# Antibody variants against an ArsR family regulator

The target was an ArsR family transcriptional regulator from Aeromonadales, or possibly one domain of it: MNTLNIEEYTKIFSALGHPIRLNIACGLYRNGKCNVNTMSERLNISQALVSQHVKILKEAGIIEGKREGNIIWYSISSEKTKKLLSCVDLNLCNCK

The starting binder was an antibody Fv: VH: EVQLVESGAEVKKPGSSVKVSCKASGDSFSESAFSWVRQAPGQGLEWMGGLDLDLQTTNYAQKFQGRVTITADESTSTAYMELSSLRSEDTAVYYCARRVILWNSPSPSAPKNHVWGQGTTVTVSS VL: QSALTQPASVSGSLGQSVTISCTGSSSNDLSDMIVSWYQQHPGKAPNLMIYDTKRPSGVSNRFSGSKSGNTASLTISGLQAEDEADYYCSSGAFYGKRVFGGGTKLTVL

Modelled complex:
């Protein structure tokens, strides 16, 4: 039985249980990495609001940031999250 | 240089459907987000829905949910909007708009890559 | 019935400045959103003039955008006859949906 995974998956689902955060996570899954400016443009929301949601994803262990020059690049650091996002990748629901 | 060319004007009867095409030129079709916006005579702009090809998601305005379908064909670099159960109040100019987001680019891209088609006039007449 | 409220019309004299407002609603609060401004001349497709508070390349520096809380503003300085057009604000709703203001007709006197 895989009972210790329930708490970990609950944290992941809780962190992804927001349209903004799910969109950010899906974007990172498909594109590898992204910065706050591009997330802000994609979601059409302020950088301050993006930063709030990025912080939630970081604290949940879903993403990590790496500074390259003046830009912080975020990427998914959770393998469990990558597996979940492959199921949320809407191609599976698109039935092409 | 990115350009969007929409299909020609259409005259339709109530109850029928219309499918408007929007052919994109240039690179990065698969990284595009398309919006469909209509404008009835003498009226303002109304967002109908959109397709994000990068996430492969669609969103529709509540008003059009159930009547509008937005798709794309990557092999022809063409986006489509189909509106069914047409009524006279659907008479409008239908615009496609395209935005390209380059996730791996260090530079913002949205202002340069925010382009509109010329519009397609759809007339629904009794 | 627009989710974003704009004045129906504004006017200004050649060479002067005009400001067009765009106010959100409780369901479309602009304080957390990027607001875009479009110019539309009769019979033409809209053109992006302002993205957030930034001016796209190729747009005259006479156009500027600002936002304070739930209200965004487009300011056009040094009015010229060619500025006579309809102006629309637009913003995202959450989840990738978008909304437009009702539009403002600018008359240059």

The site centred on the target's helical stretch from Thr38 to Leu43 and the following loop, Asn44 to Ser46. In the starting design, heavy Asp52 and Asp54 formed salt bridges with target Arg42, while heavy Trp103 lay against target Gly27, Asn31, Cys34 and Arg42. CDR-L1 ran along the loop, and CDR-L3 reached target Pro19.

All structures were computed, and each effect on binding reflects a model's assessment of the interface rather than a measurement. Antibody residues are labelled heavy or light and numbered sequentially along each chain.

## 1. Light R98S

Predicted binding was essentially unchanged by light R98S. Arginine and serine alike only grazed target Asn44 from this CDR-L3 position, so there was probably little to lose. A few contacts shifted elsewhere, and the starting design remained the current lead.

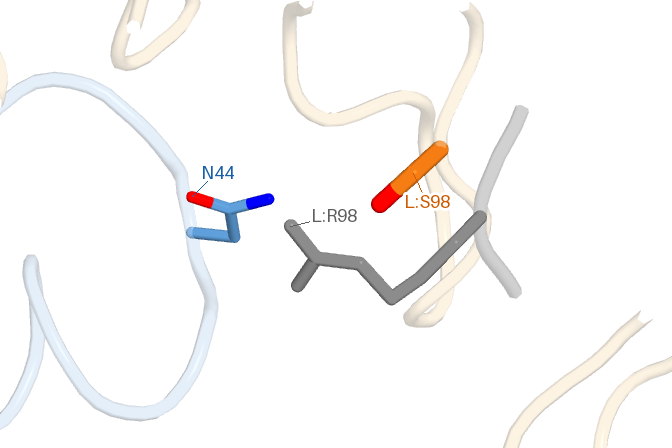
Light R98S is shown beside target Asn44, with the old side chain gray, the new one orange and the target residue blue. In every panel, a dashed line is a polar contact in that particular model; some don't hold up in repeat predictions, and the text doesn't count them.

## 2. Light M33W/I34N

Light M33W/I34N was predicted to strengthen binding and became the current lead. Light Trp33 rested on target Ile45, as methionine had. Light Asn34 kept the main-chain pairing with target Asn44 but traded packing on Ile45 for hydrogen bonds to the backbone and side chain of Ser40. Heavy Trp103 also gained contacts with target Leu28 and Gly32. An amide offers polar bonds that an isoleucine side chain cannot, though either mutation could have contributed.

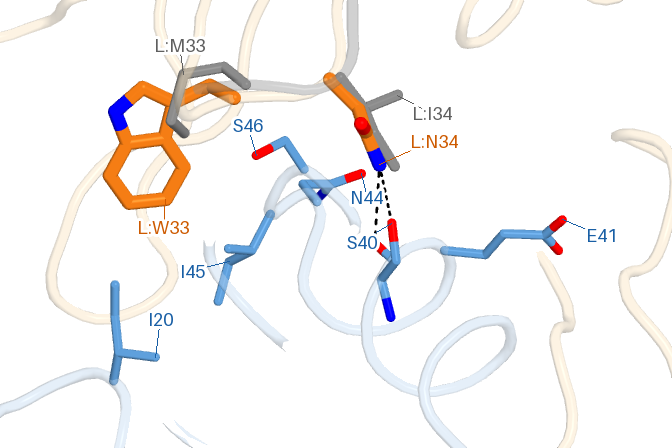
Light M33W/I34N is shown with target Ser40, Asn44, Ile45 and their neighbours.

## 3. Heavy S105A

Heavy S105A, in CDR-H3, was predicted to be tolerated but was not kept. This residue bonded to target Asn35 and Thr38 through its backbone, and alanine did the same, suggesting that the hydroxyl was dispensable.

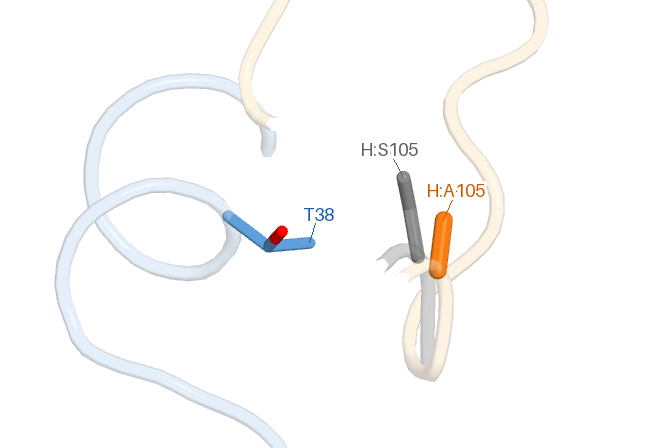
Heavy S105A appears next to target Thr38.

## 4. Light N34S

Light N34S sharply reduced predicted binding, so asparagine stayed. Serine preserved the main-chain pairing and packing with target Asn44 but lost both hydrogen bonds to Ser40. Polarity alone was apparently not enough, as serine was probably too short to span the gap.

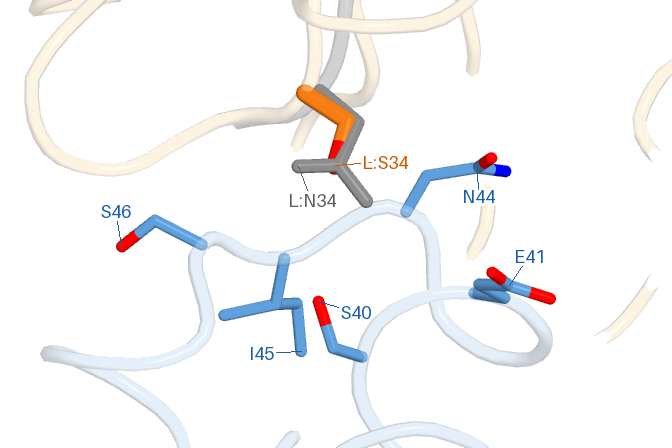
Light N34S is drawn among target Ser40, Glu41, Asn44, Ile45 and Ser46.

## 5. Heavy Q56Y/light K54N

With heavy Q56Y/light K54N, predicted binding stayed about the same, and neither mutation was retained. Heavy Tyr56 leaned on target Arg30 as glutamine had, gaining no new partner. Light position 54, in CDR-L2, had no consistent contact with the target in either form.

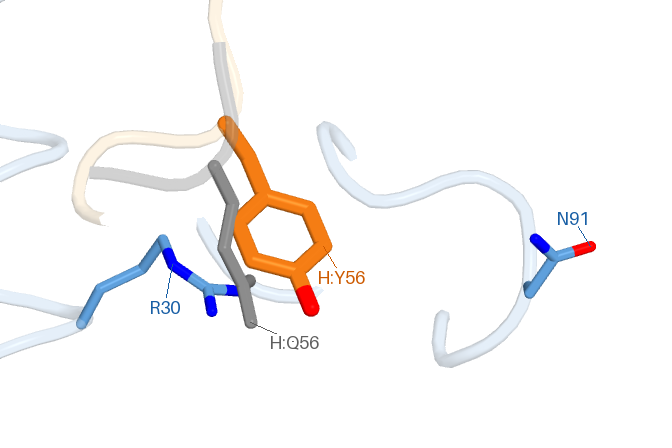
Heavy Q56Y is shown with target Arg30 and Asn91.

## 6. Light D32N

Light D32N was predicted to be neutral, and the current lead stood. Both residues paired backbone to backbone with target Ser46 and lay against Leu49. Neither interaction requires a negative charge, which may be why the amide served equally well.

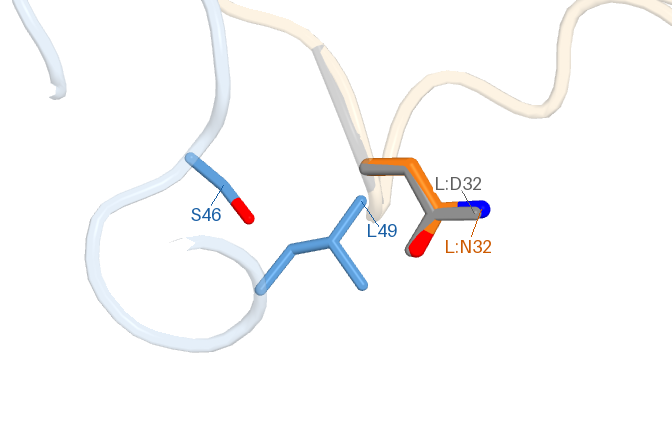
Light D32N appears beside target Ser46 and Leu49.

## 7. Heavy N104F/P106L

Heavy N104F/P106L was predicted to be severely damaging and was dropped. Heavy Phe104 sat more closely against target Asn31 and Lys33 than asparagine had, but heavy Leu106 gave up proline's packing on target Trp73 and only brushed Ile71. Heavy Arg99 and Trp103 lost contacts too. Added bulk, the loss of proline's rigidity, or both may have distorted CDR-H3.

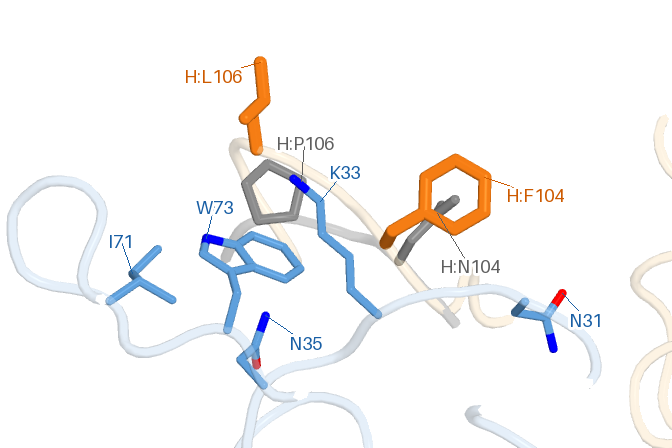
Heavy N104F/P106L is shown with target Asn31, Lys33, Asn35, Ile71 and Trp73.

## 8. Light F94W

Light F94W left predicted binding about where it was and was not adopted. In CDR-L3, phenylalanine had covered target Pro19 and Ile20. The larger indole also reached His18, but the extra contact brought no evident benefit.

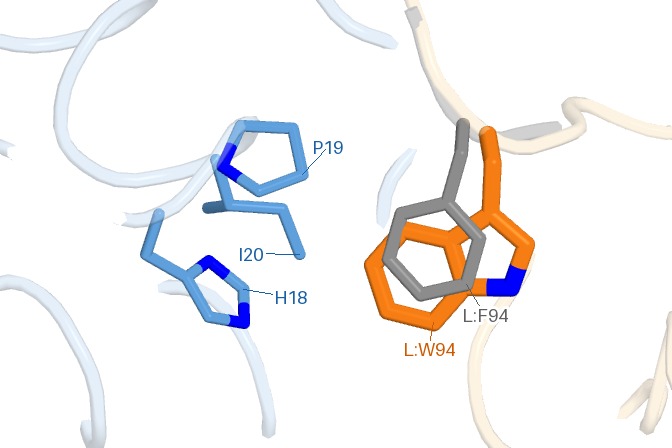
Light F94W is drawn with target His18, Pro19 and Ile20.

## 9. Heavy S109H/light F94Y

The pair heavy S109H/light F94Y was predicted to be tolerated, without displacing the current lead. Heavy His109 lost serine's backbone hydrogen bond to target Glu41, and light Tyr94 kept its packing on target Ile20 but not Pro19. Neither lost contact seemed essential here.

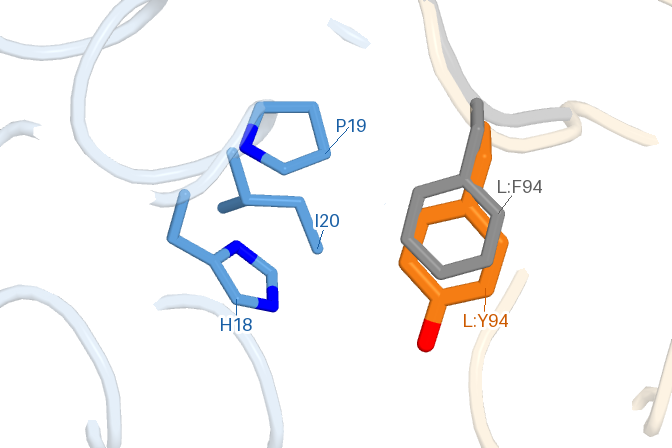
Light F94Y appears alongside target His18, Pro19 and Ile20.

## 10. Light F94I

Predicted binding improved with light F94I, which joined the current lead. Isoleucine stayed against target Pro19 and gave up Ile20, so the contacts alone did not explain the gain. Since the designs with aromatic residues here all fared alike, a smaller aliphatic side chain may simply have fitted better.

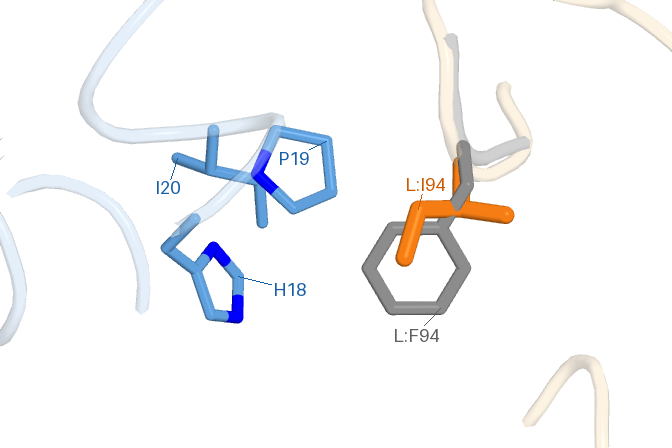
Light F94I is shown near target His18, Pro19 and Ile20.

## 11. Heavy P111R

Heavy P111R made no appreciable difference to predicted binding, and proline was kept. Neither residue engaged the target consistently from this part of CDR-H3, although some CDR-H2 contacts rearranged.

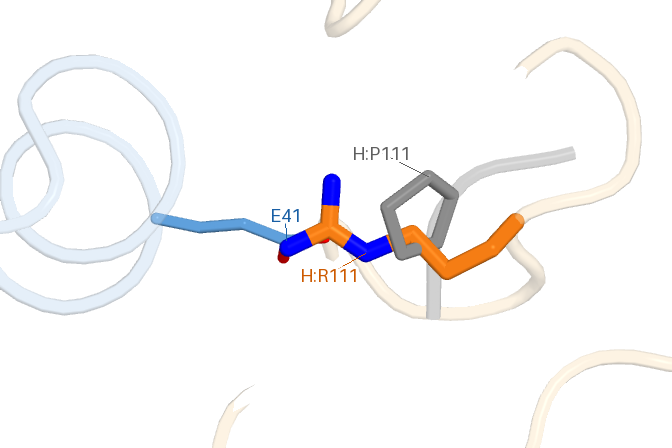
Heavy P111R is drawn with target Glu41.

## 12. Heavy D54I

Heavy D54I was predicted to be advantageous and was carried forward. Aspartate had made a salt bridge with target Arg42 and both side-chain and backbone hydrogen bonds to Asn31. Isoleucine kept the backbone bond and packed against Arg42 instead. Meanwhile, the backbones of heavy Glu31 and Ser32 gained hydrogen bonds to that arginine, and heavy Leu55 moved onto target Leu43. With heavy Asp52 already supplying a countercharge, a nonpolar neighbour may have suited the arginine better than a second carboxylate.

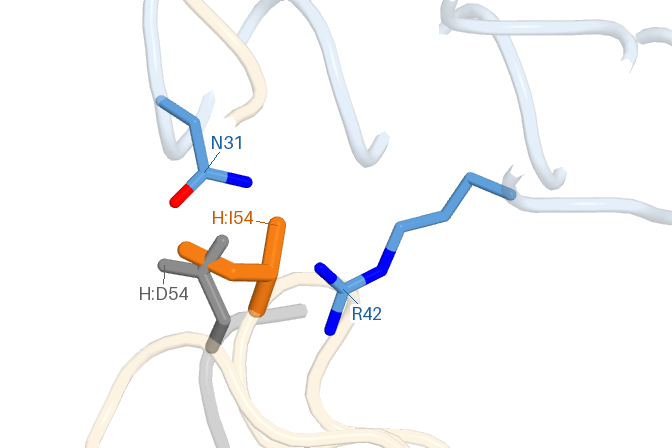
Heavy D54I appears with target Asn31 and Arg42.

## 13. Heavy R99H/W103M

Heavy R99H/W103M was predicted to weaken binding greatly and was discarded. Heavy Arg99 had bonded to the backbone of target Glu41 and Arg42, whereas the shorter histidine scarcely reached Glu41. Heavy Met103 still touched target Asn31 and Cys34 and added Thr38, but lost tryptophan's packing on Gly27 and Leu28 and its hydrogen bond to Gly32. Heavy Asn104 also lost hydrogen bonds. Either mutation, or both, could have caused the decline.

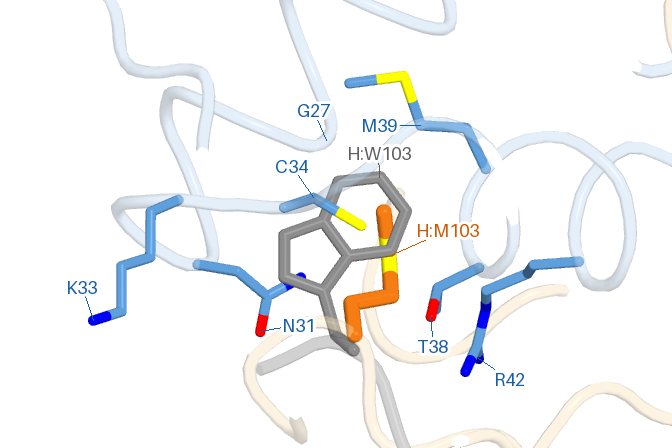
Heavy W103M is shown among target residues including Gly27, Asn31, Cys34 and Thr38.

## 14. Heavy P108Y/light D32T

Predicted binding was reduced by heavy P108Y/light D32T, leaving the current lead in place. Tyrosine made only glancing contact with target Glu41, where proline had packed. Light Thr32 preserved the contacts with target Ser46 and Leu49, but neighbouring light Ser31 lost its backbone bond to target Ser46. The two effects could not be separated.

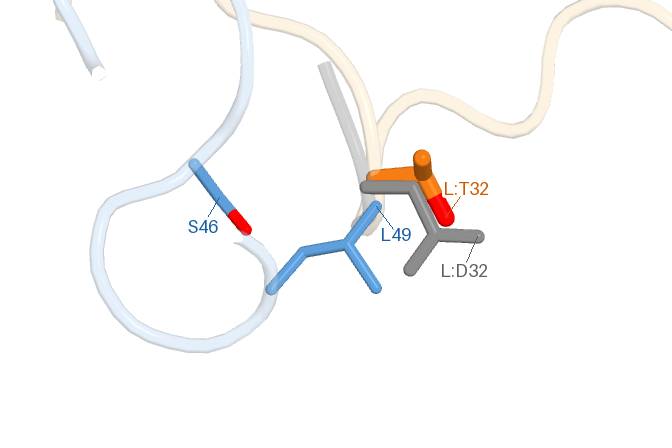
Light D32T is drawn beside target Ser46 and Leu49.

## 15. Light W33H/R98Q

Light W33H/R98Q was predicted to be damaging and was set aside. The smaller histidine merely skimmed target Ile45, on which tryptophan had rested. Light Arg98 by now formed a hydrogen bond to target Asn44, unlike in the starting design, and glutamine lost it. Both losses were plausible causes.

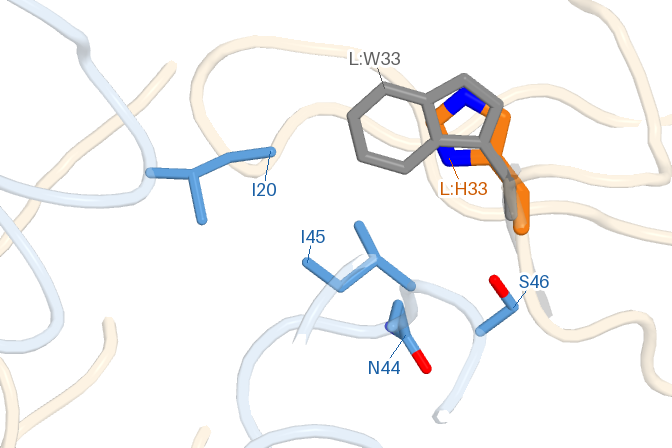
Light W33H appears with target Ile20, Asn44, Ile45 and Ser46.

## 16. Heavy I101V

After heavy I101V, predicted binding was effectively unchanged, and isoleucine stayed. Valine maintained the packing on target Glu41 and Arg42 and the backbone hydrogen bond to Arg42, so the extra methyl group appeared to add little.

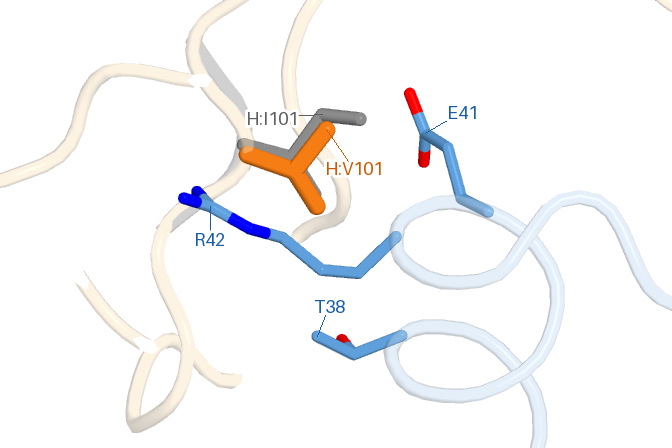
Heavy I101V is shown with target Thr38, Glu41 and Arg42.

## The best design and what the predictions favored

Design 12 was the best overall, combining light M33W/I34N/F94I with heavy D54I. Its modelled interface was confident, and its predicted binding was greatly improved over the start.

Its sequence was: VH: EVQLVESGAEVKKPGSSVKVSCKASGDSFSESAFSWVRQAPGQGLEWMGGLDLILQTTNYAQKFQGRVTITADESTSTAYMELSSLRSEDTAVYYCARRVILWNSPSPSAPKNHVWGQGTTVTVSS VL: QSALTQPASVSGSLGQSVTISCTGSSSNDLSDWNVSWYQQHPGKAPNLMIYDTKRPSGVSNRFSGSKSGNTASLTISGLQAEDEADYYCSSGAIYGKRVFGGGTKLTVL

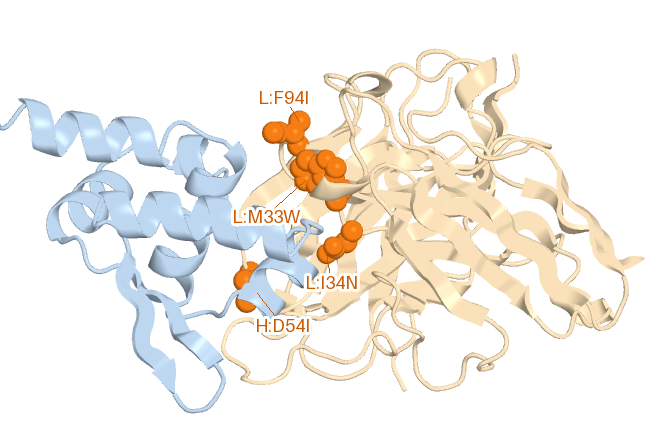
The final complex is shown with the target pale blue, the binder pale orange and the side chains that differ from the start as orange spheres.

Around target Arg42, the predictions favored a single countercharge from heavy Asp52, supported by backbone hydrogen bonds and aliphatic packing: isoleucine at heavy 54, and isoleucine or valine at heavy 101. Along the adjoining loop, they favored asparagine at light 34 to reach target Ser40, alongside tryptophan at light 33 over target Ile45, although that tryptophan was never varied alone. Beside target Pro19, isoleucine at light 94 was preferred to aromatic rings.

The clearest single change to avoid was shortening light Asn34 to serine. Paired mutations also argued for preserving heavy Arg99 and Trp103, which bonded to the target's backbone, and the CDR-H3 turn containing heavy Asn104, Pro106 and Pro108. The predictions left more freedom where a residue worked mainly through its backbone, as at heavy 105, or made no lasting contact, as at heavy 111 and light 54.